# Mutating a minibinder against an archaeal SCP2 domain

The target is an SCP2 domain-containing protein from a Nitrososphaeria archaeon, possibly a single domain of it: MDEKIDSDQQSEPLMLYLKKKIEEYSKRPEIMEKLSGIEASVQVRPVDDKPFFLRVSGGFIEINEGELIDPLVTVIARKNDLKKLIDREADPFVYYFAGKIRVTGRVFEAAELLRILLKEIK

The starting binder is a 66-residue, three-helix miniprotein: SEEEEEEDKLYIAKFGFIELLEILRKNDPEKSKEAIKAFKEIKKKHKGDKKKLYEEVKKLIKKFSQ

This is the structural model for those sequences.
């Protein structure tokens, strides 16, 4: 295992954390089939880390550094807060009212992608 | 499991409601305050009932998106 598993892993770039999980997950045939019906994108903008995006098109997941012109959903927060939301260790409402997260876009159009990713990569 | 599915639905719906609140804050701050108040009431009323809370959050999103 090449990845760190202590406190240094919590400071790992968020994109790399997600990329490792998504790459392992996307090799499974049942997940590839579910992805074939999805066209969605999520822009992630950590205020203290590099921006990156997730895009599903044609049955493939892409996660790359950078910003999309017209992402379906954009989420903005600190890196560690985003990690906790991805891992379901934080309540999105608590974070929103504390000023820790902003969300824009068409969340329910991205919902199928988010449900698959959040349910399967945990 | 049915409870796990309801938790997933509620989790995603929370992001949808947050997105709605962002729009309302810019366009109609009084309506944003009403939406927040309504959410706090349903959260208190349905504490511990994720299925009911999910249904009520969906109703709020529909009501305040018009």
């Amino acid at each position: 295992m090449d990845e760190k598993i202590d406190s240094d892993q919590q400071s790992e770039p968020l994109m790399l954390y997600l990329k490792k999980k998504i790459e392992e997950y996307s090799k499974r045939p049942e997940i590839m089939e579910k992805l074939s019906g999805i066209e969605a994108s999520v822009q992630v903008r950590p205020v203290d880390d590099k921006p990156f995006f997730l895009r599903v098109s044609g049955g493939f997941i892409e996660i790359n550094e950078g910003e999309l012109i017209d992402p379906l959903v954009t989420v903005i927060a600190r890196k560690n807060d985003l990690k906790k939301l991805i891992d379901r260790e934080a309540d999105p409402f608590v974070y929103y009212f504390a000023g820790k997260i902003r969300v824009t876009g068409r969340v329910f159009e991205a919902a199928e992608l988010l449900r698959i990713l959040l349910k399967e990569i945990k | 499991s049915e409870e796990e599915e309801e938790e997933d639905k509620l989790y995603i719906a929370k992001f949808g409601f947050i997105e709605l609140l962002e729009i309302l804050r810019k366009n109609d701050p009084e309506k944003s305050k009403e939406a927040i108040k309504a959410f706090k009431e349903i959260k208190k009323k349905h504490k511990g009932d994720k299925k009911k809370l999910y249904e009520e959050v969906k109703k709020l999103i529909k009501k305040f998106s018009q």

The binder's first helix lies across a site formed by the target's Pro92, Phe93, Tyr96 and Phe97, a strand containing Val103, and a helix bearing Ala111, Leu114, Arg115 and Leu118. Below, residues numbered up to 66 are the binder's, and higher numbers are the target's. All structures and binding outcomes here come from computation, not experiment.

## Design 1

Glycine goes in place of Lys14 and tryptophan in place of Phe39. Lys14 forms a salt bridge with target Asp91 and touches Pro92 and Phe93, while Phe39 meets Phe93. The pair is expected to reduce affinity relative to the starting binder, which remains the current lead. Trp39 keeps the Phe93 contact, but Gly14 only grazes that ring. Losing the lysine's contacts may be costly in this pose, even though binder Lys43 picks up Asp91.

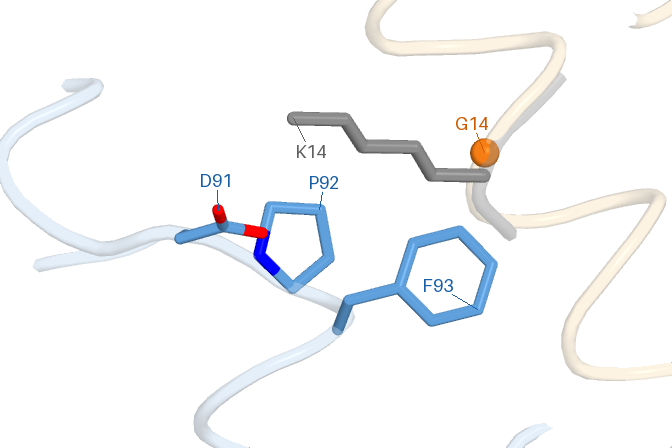
Glycine in place of Lys14 near target Asp91, Pro92 and Phe93, with the old side chain gray, the new residue orange and the target's residues blue. Throughout, dashed lines are the polar contacts of just the one model drawn; only those that persist from model to model count as bonds in the text.

## Design 2

This design has tryptophan in place of Phe39, which touches target Phe93, and phenylalanine in place of Lys40, which has no stable partner. The predicted effect is positive, and both mutations enter the current lead. Trp39 spans Phe93 and Phe97, and Phe40 also meets Phe97. Together they probably bury more of this aromatic patch.

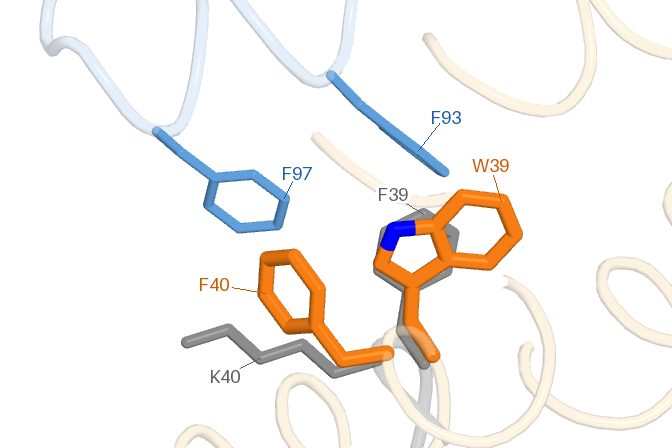
Tryptophan in place of Phe39 and phenylalanine in place of Lys40, with target Phe93 and Phe97.

## Design 3

Tyrosine goes in place of Ile18, which contacts target Pro92, Phe93, Tyr96 and Val103, and isoleucine in place of Trp39, which spans Phe93 and Phe97. The combination is predicted to be deleterious. The binder shifts, and Tyr18 hydrogen-bonds to the Phe93 backbone but loses Pro92 and Val103. Ile39 scarcely reaches Phe97. Poorer nonpolar packing at either position could be responsible.

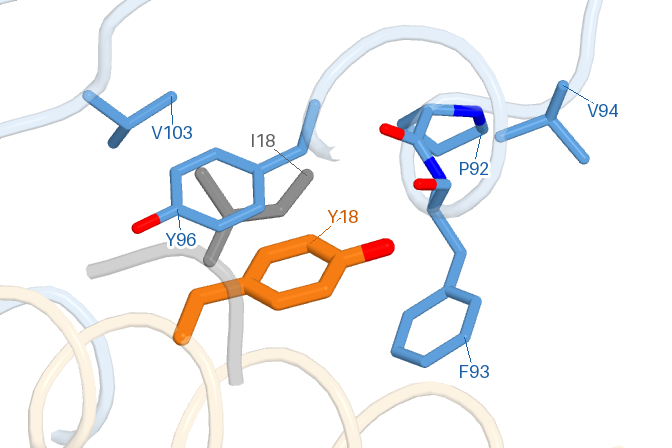
Tyrosine in place of Ile18, among target Pro92, Phe93, Tyr96 and Val103.

## Design 4

The mutations are glutamate in place of Ile12, tryptophan in place of Phe17 and alanine in place of Glu19. On the target, Ile12 contacts Ala111, Leu114, Arg115 and Leu118, Phe17 meets Phe93, and Glu19 lies along Thr104, Gly105 and Val107. The predicted effect is negative. Glu12 retains only Arg115, Trp17 stays on Phe93, and Ala19 touches Val103 and Val107. One plausible cost is that a carboxylate poorly suits the largely nonpolar surface Ile12 covers.

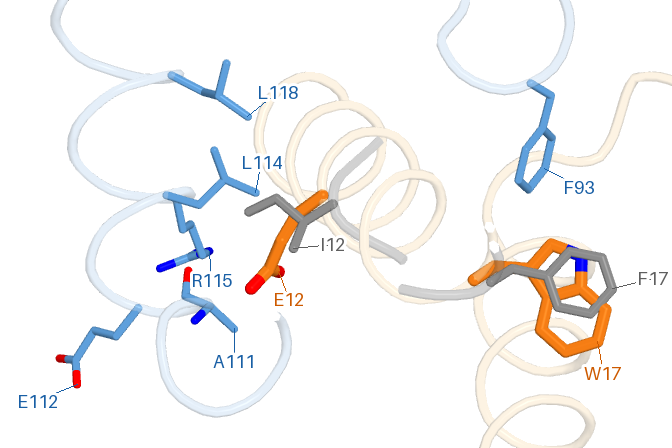
Glutamate in place of Ile12 and tryptophan in place of Phe17, with target Phe93, Ala111, Leu114, Arg115 and Leu118.

## Design 5

Glycine goes in place of Ile12, which rests on the target helix from Ala111 to Leu118, and leucine in place of Phe15, which touches Pro92 and Ile101. This is expected to reduce affinity. Gly12 merely brushes Phe108, Leu15 moves to Phe93, Val107 and Ala111, and binder Tyr11 loses Leu85, Arg88 and Leu118. Smaller side chains probably fill the site less well, and glycine may also loosen the helix.

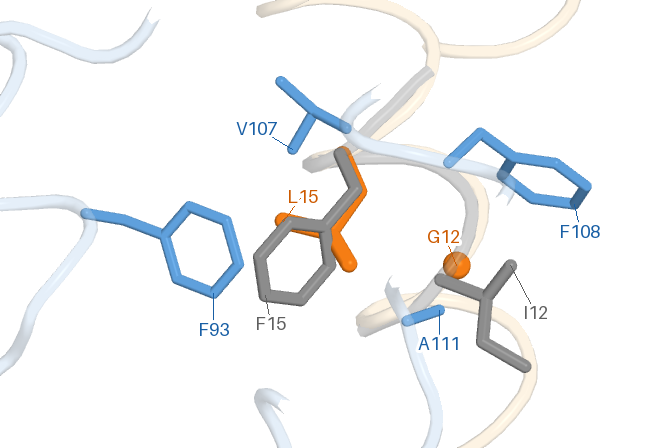
Leucine in place of Phe15 and glycine in place of Ile12 near target Phe93, Val107, Phe108 and Ala111, with the old binder overlaid on the new pose.

## Design 6

Here proline stands in place of Glu19, which contacts target Thr104, Gly105 and Val107, and serine in place of Leu21, which touches Tyr96 and Phe97. The design is predicted to be strongly deleterious. The binder cannot be placed reliably, so its contacts are unknown. On general grounds, proline may disrupt the first helix, and serine offers the aromatic rings little surface.

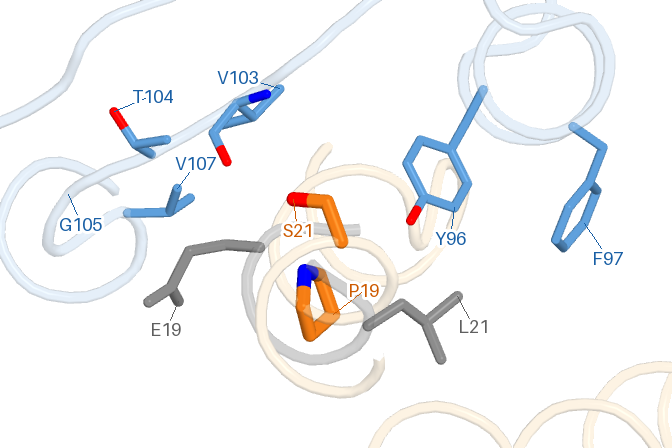
Proline in place of Glu19 and serine in place of Leu21, overlaid on the earlier pose beside target Tyr96, Phe97, Thr104 and Val107.

## Design 7

Aspartate goes in place of Tyr11 and phenylalanine in place of Tyr54. Tyr11 hydrogen-bonds to the backbone of target Leu85 and touches Arg88, Pro92 and Leu118, whereas Tyr54 has no lasting target contact. The pair is expected to enhance affinity greatly, and this design becomes the current lead.

The binder shifts, with Asp11 touching Phe93 and forming a salt bridge to Lys119. Binder Glu7 also pairs with Lys119, and Asp8 trades Arg88 for Arg115. Matching these acids to the basic side of the target helix may explain the gain. Phe54 stays off the interface, though an effect through the fold cannot be excluded.

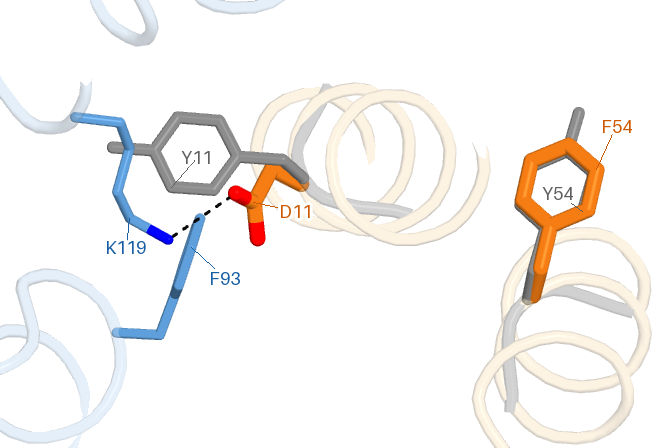
Aspartate in place of Tyr11 and phenylalanine in place of Tyr54, with target Phe93 and Lys119 and the old binder overlaid on the new pose.

## Design 8

This design puts glutamate in place of Asp11, aspartate in place of Glu22 and leucine in place of Phe40. Asp11 pairs with target Lys119, Glu22 hydrogen-bonds to Tyr96, and Phe40 meets Phe97. The predicted effect is strongly negative. Glu11 loses the salt bridge, Asp22 bonds to Thr104 instead, and Leu40 leaves the interface. Since charge is unchanged, reach and shape probably matter.

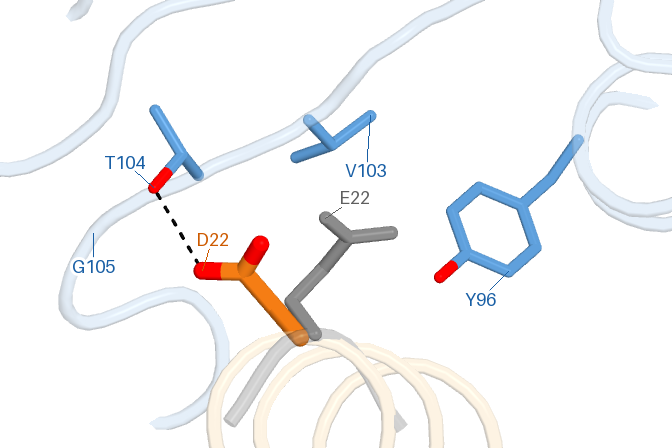
Aspartate in place of Glu22, near target Tyr96, Val103, Thr104 and Gly105.

## Design 9

Methionine goes in place of Asp8, and arginine in place of both Leu21 and Glu22. Asp8 pairs with target Arg115 but lies near the like-charged Glu120, while Leu21 touches Phe97 and Glu22 bonds to Tyr96. The set is expected to reduce affinity sharply. No dependable binding arrangement emerges. Removing acids and adding arginines may be unfavorable at a site bordered by basic residues.

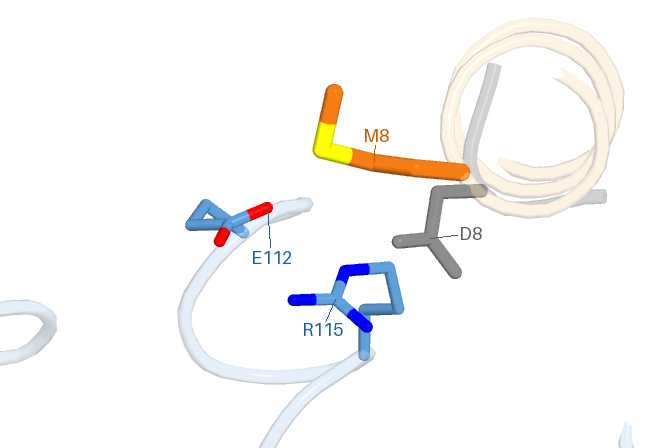
Methionine in place of Asp8, overlaid on the earlier pose near target Glu112 and Arg115.

## Design 10

Tryptophan goes in place of Asp11, which contacts target Phe93 and Lys119, and leucine in place of Phe17, which now rests against Phe97. The pair is predicted to be strongly deleterious. Trp11 touches Pro92, Phe93, Arg115 and Lys119, but binder Asp8 and Ile12 lose Arg115, and Leu17 hardly reaches Phe97. Either the weaker aromatic contact or the rearrangement around Arg115 could account for this.

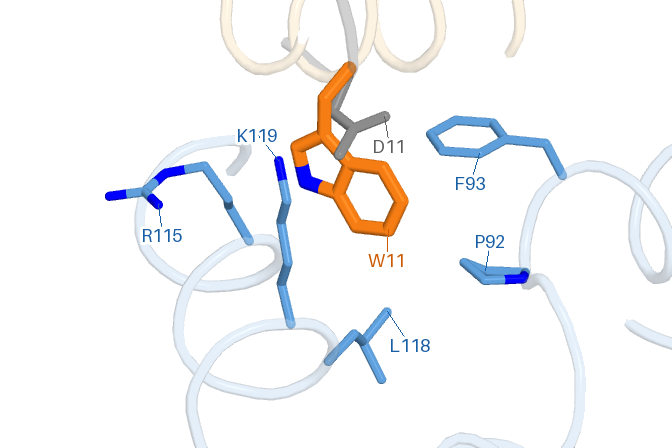
Tryptophan in place of Asp11, among target Pro92, Phe93, Arg115, Leu118 and Lys119.

## Design 11

Tryptophan in place of Asp11 now comes with histidine in place of Leu21. Asp11 pairs with target Lys119, and Leu21 touches Phe97. The design is predicted to be neutral, so the current lead stands. Trp11 contacts Pro92, Phe93, Arg115, Leu118 and Lys119, while His21 keeps Phe97 and hydrogen-bonds to Tyr96. These gains may just offset the salt bridges lost from Asp11 and Glu7 to Lys119, which now pairs with Asp8.

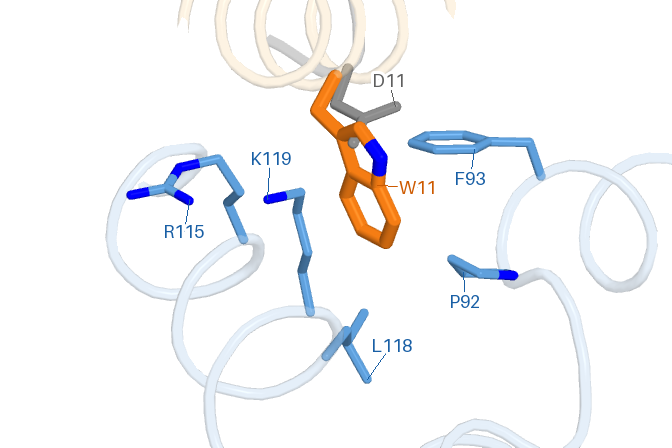
Tryptophan in place of Asp11, with target Pro92, Phe93, Arg115, Leu118 and Lys119.

## Design 12

Leucine goes in place of Phe17 and histidine in place of Leu21, two residues that contact target Phe97. The predicted effect is negative. His21 again bonds to Tyr96, and both new side chains touch Phe97, so the contacts show no obvious loss. Leucine may simply match that ring less well than phenylalanine does.

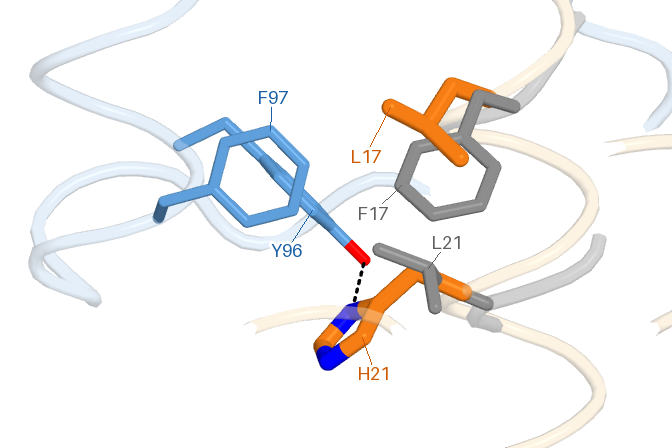
Histidine in place of Leu21 and leucine in place of Phe17, beside target Tyr96 and Phe97.

## Design 13

The mutations are valine in place of Glu22, a hydrogen-bond partner of target Tyr96, and tyrosine in place of Phe40, which meets Phe97. They are expected to reduce affinity greatly. Tyr40 keeps Phe97, but Val22 only skims Tyr96 and the stretch from Val103 to Val107. Valine's short side chain cannot hydrogen-bond, a plausible cost, although the added hydroxyl at position 40 may contribute.

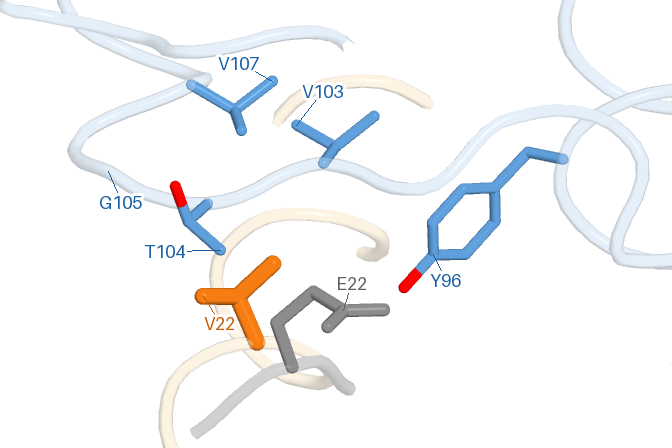
Valine in place of Glu22, near target Tyr96, Val103, Thr104 and Val107.

## Design 14

Glycine goes in place of Asp11, the partner of target Lys119, and phenylalanine in place of Glu19, which touches Arg106 and hydrogen-bonds to the backbone of Val107 and Phe108. This is predicted to be strongly deleterious. The binder docks differently, with Gly11 just brushing Pro92 and Phe19 against Val103, Thr104, Gly105 and Ala110. The lost polar interactions probably help hold the first helix in register.

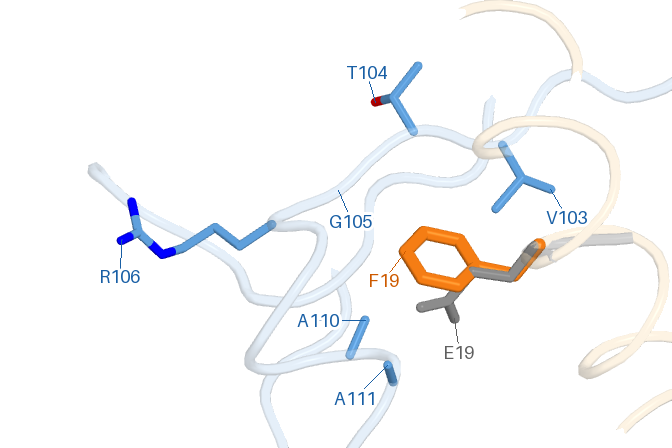
Phenylalanine in place of Glu19 near target Val103, Thr104, Gly105 and Ala110, with the old binder overlaid on the new pose.

## Design 15

This design combines tryptophan in place of Asp11, glycine in place of Lys14 and histidine in place of Leu21. Asp11 contacts target Phe93 and Lys119, Lys14 now touches only Phe93, and Leu21 meets Phe97. The set is predicted to be beneficial, and all three mutations enter the current lead.

Trp11 reaches from Pro92 and Phe93 to Arg115, Leu118 and Lys119, His21 bonds to Tyr96, and binder Ile18 gains Phe97. Only Gly14 separates this from design 11, so it tips the balance despite hardly touching Phe93. It may leave room for closer packing beside the tryptophan. Unlike in design 1, Lys14 has no salt bridge to lose.

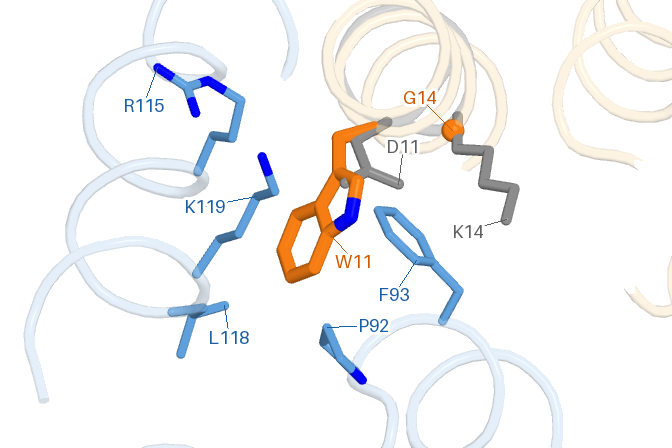
Tryptophan in place of Asp11 and glycine in place of Lys14, with target Pro92, Phe93, Arg115, Leu118 and Lys119.

## Design 16

Tyrosine goes in place of Trp11, leucine in place of Gly14 and alanine in place of His21. Trp11 spans target Pro92 to Leu118 and Lys119, Gly14 grazes Phe93, and His21 engages Tyr96 and Phe97. The predicted effect is strongly negative. Tyr11 misses Leu118, Leu14 lies against Phe93, and Ala21 loses Phe97 and the Tyr96 hydrogen bond. Both the shorter reach at 11 and 21 and the renewed bulk at 14 may contribute.

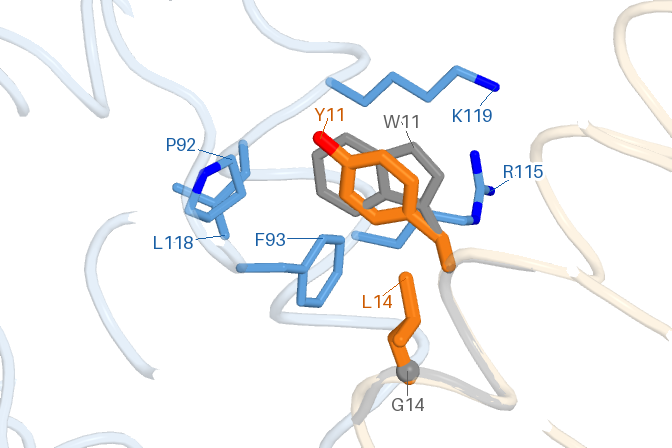
Tyrosine in place of Trp11 and leucine in place of Gly14, with target Pro92, Phe93, Arg115, Leu118 and Lys119.

## Design 17

Here histidine stands in place of Trp11, leucine in place of Phe17 and glutamine in place of Leu53. Trp11 links the target's Phe93 and Leu118 surfaces, Phe17 meets Phe97, and Leu53 is off the interface. The design is expected to reduce affinity sharply. The binder shifts, His11 finds no stable partner, and Leu17 moves to Phe108. Losing the large rings is a likely cause, and polar Gln53 might also unsettle the fold.

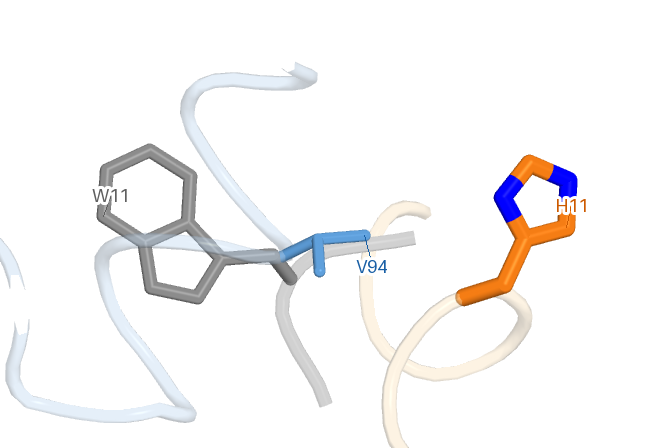
Histidine in place of Trp11, with target Val94 and the old binder overlaid on the new pose.

## Design 18

The mutations are tryptophan in place of Phe15, methionine in place of Arg25 and leucine in place of Lys43. Phe15 sits among target Phe93, Val107, Ala111, Leu114 and Arg115. Arg25 lies against the like-charged Arg102, and Lys43 pairs with Asp91 and touches Val94. The set is predicted to be strongly deleterious. Trp15 gains Pro92 and Val103 but loses Arg115, Met25 and Leu43 disengage, and binder Trp39 loses Phe93 and Val94. The second helix's weakened hold probably outweighs any relief of charge repulsion.

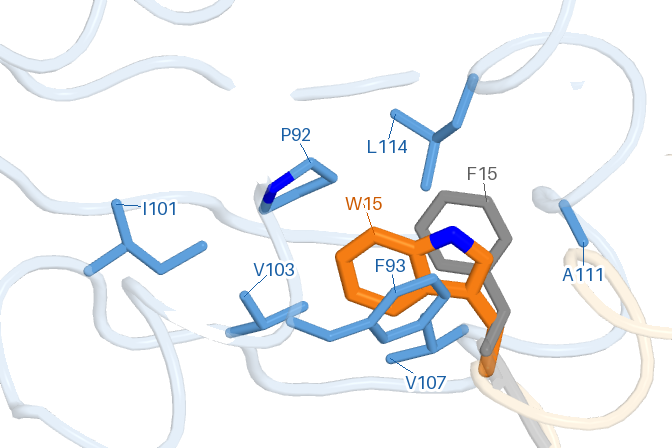
Tryptophan in place of Phe15, among target Pro92, Phe93, Val103, Val107, Ala111 and Leu114.

## Design 19

Leucine goes in place of Phe17, which touches target Phe97, and valine in place of Ile42, which makes no lasting target contact. The predicted effect is strongly negative. Leu17 still meets Phe97 and Val42 stays off the interface, but binder Ile18 loses Phe97. These modest changes do not explain so large a drop, and altered packing within the binder may play a part.

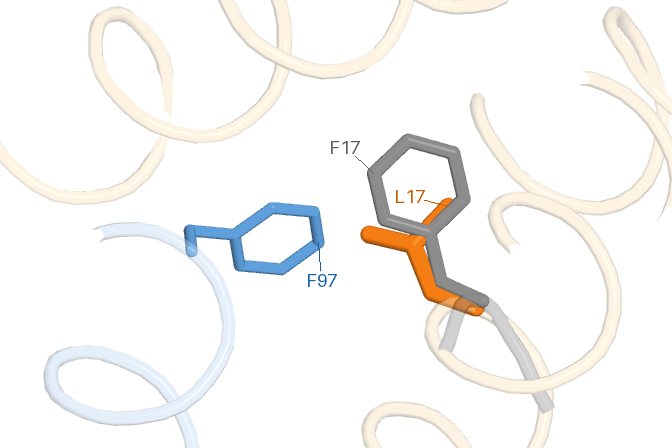
Leucine in place of Phe17, beside target Phe97.

## The best design

Design 15 is the best overall: SEEEEEEDKLWIAGFGFIELHEILRKNDPEKSKEAIKAWFEIKKKHKGDKKKLFEEVKKLIKKFSQ

It differs from the start by Trp11, Gly14, His21, Trp39, Phe40 and Phe54. Together these are expected to enhance affinity greatly, and the interface is modelled with confidence.

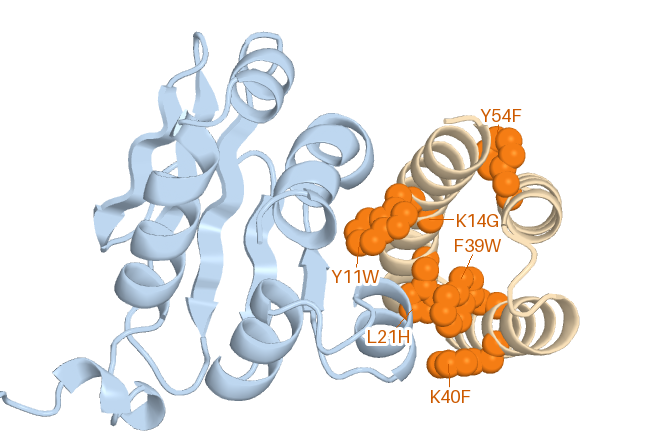
The whole final complex, with the target pale blue, the binder pale orange and side chains that differ from the start as orange spheres.

## What this target wants

The predictions favor broad nonpolar coverage of target Phe93, Tyr96 and Phe97, supplied by binder Phe17, Ile18, Trp39 and Phe40. Hydrophobic Ile12 and Phe15 cover the neighboring target helix around Ala111. Position 11 can hold an aspartate that pairs with Lys119, but the best predicted combination is tryptophan there with glycine at 14 and histidine at 21.

Around this core, the predictions favor polar side chains with suitable reach: Asp8 for target Arg115 and Lys119, Glu19 for the Val107 and Phe108 backbone, His21 and Glu22 for Tyr96, and Lys43 for Asp91.

They disfavor every design with leucine at 17, along with those that put glycine or glutamate at 12, shrink the aromatic residues at 39 or 40, or replace Glu19 or Glu22. Designs with proline or added arginines in the first helix lose a reliable pose altogether. Because these mutations come in groups, each warning is an inference about the individual position.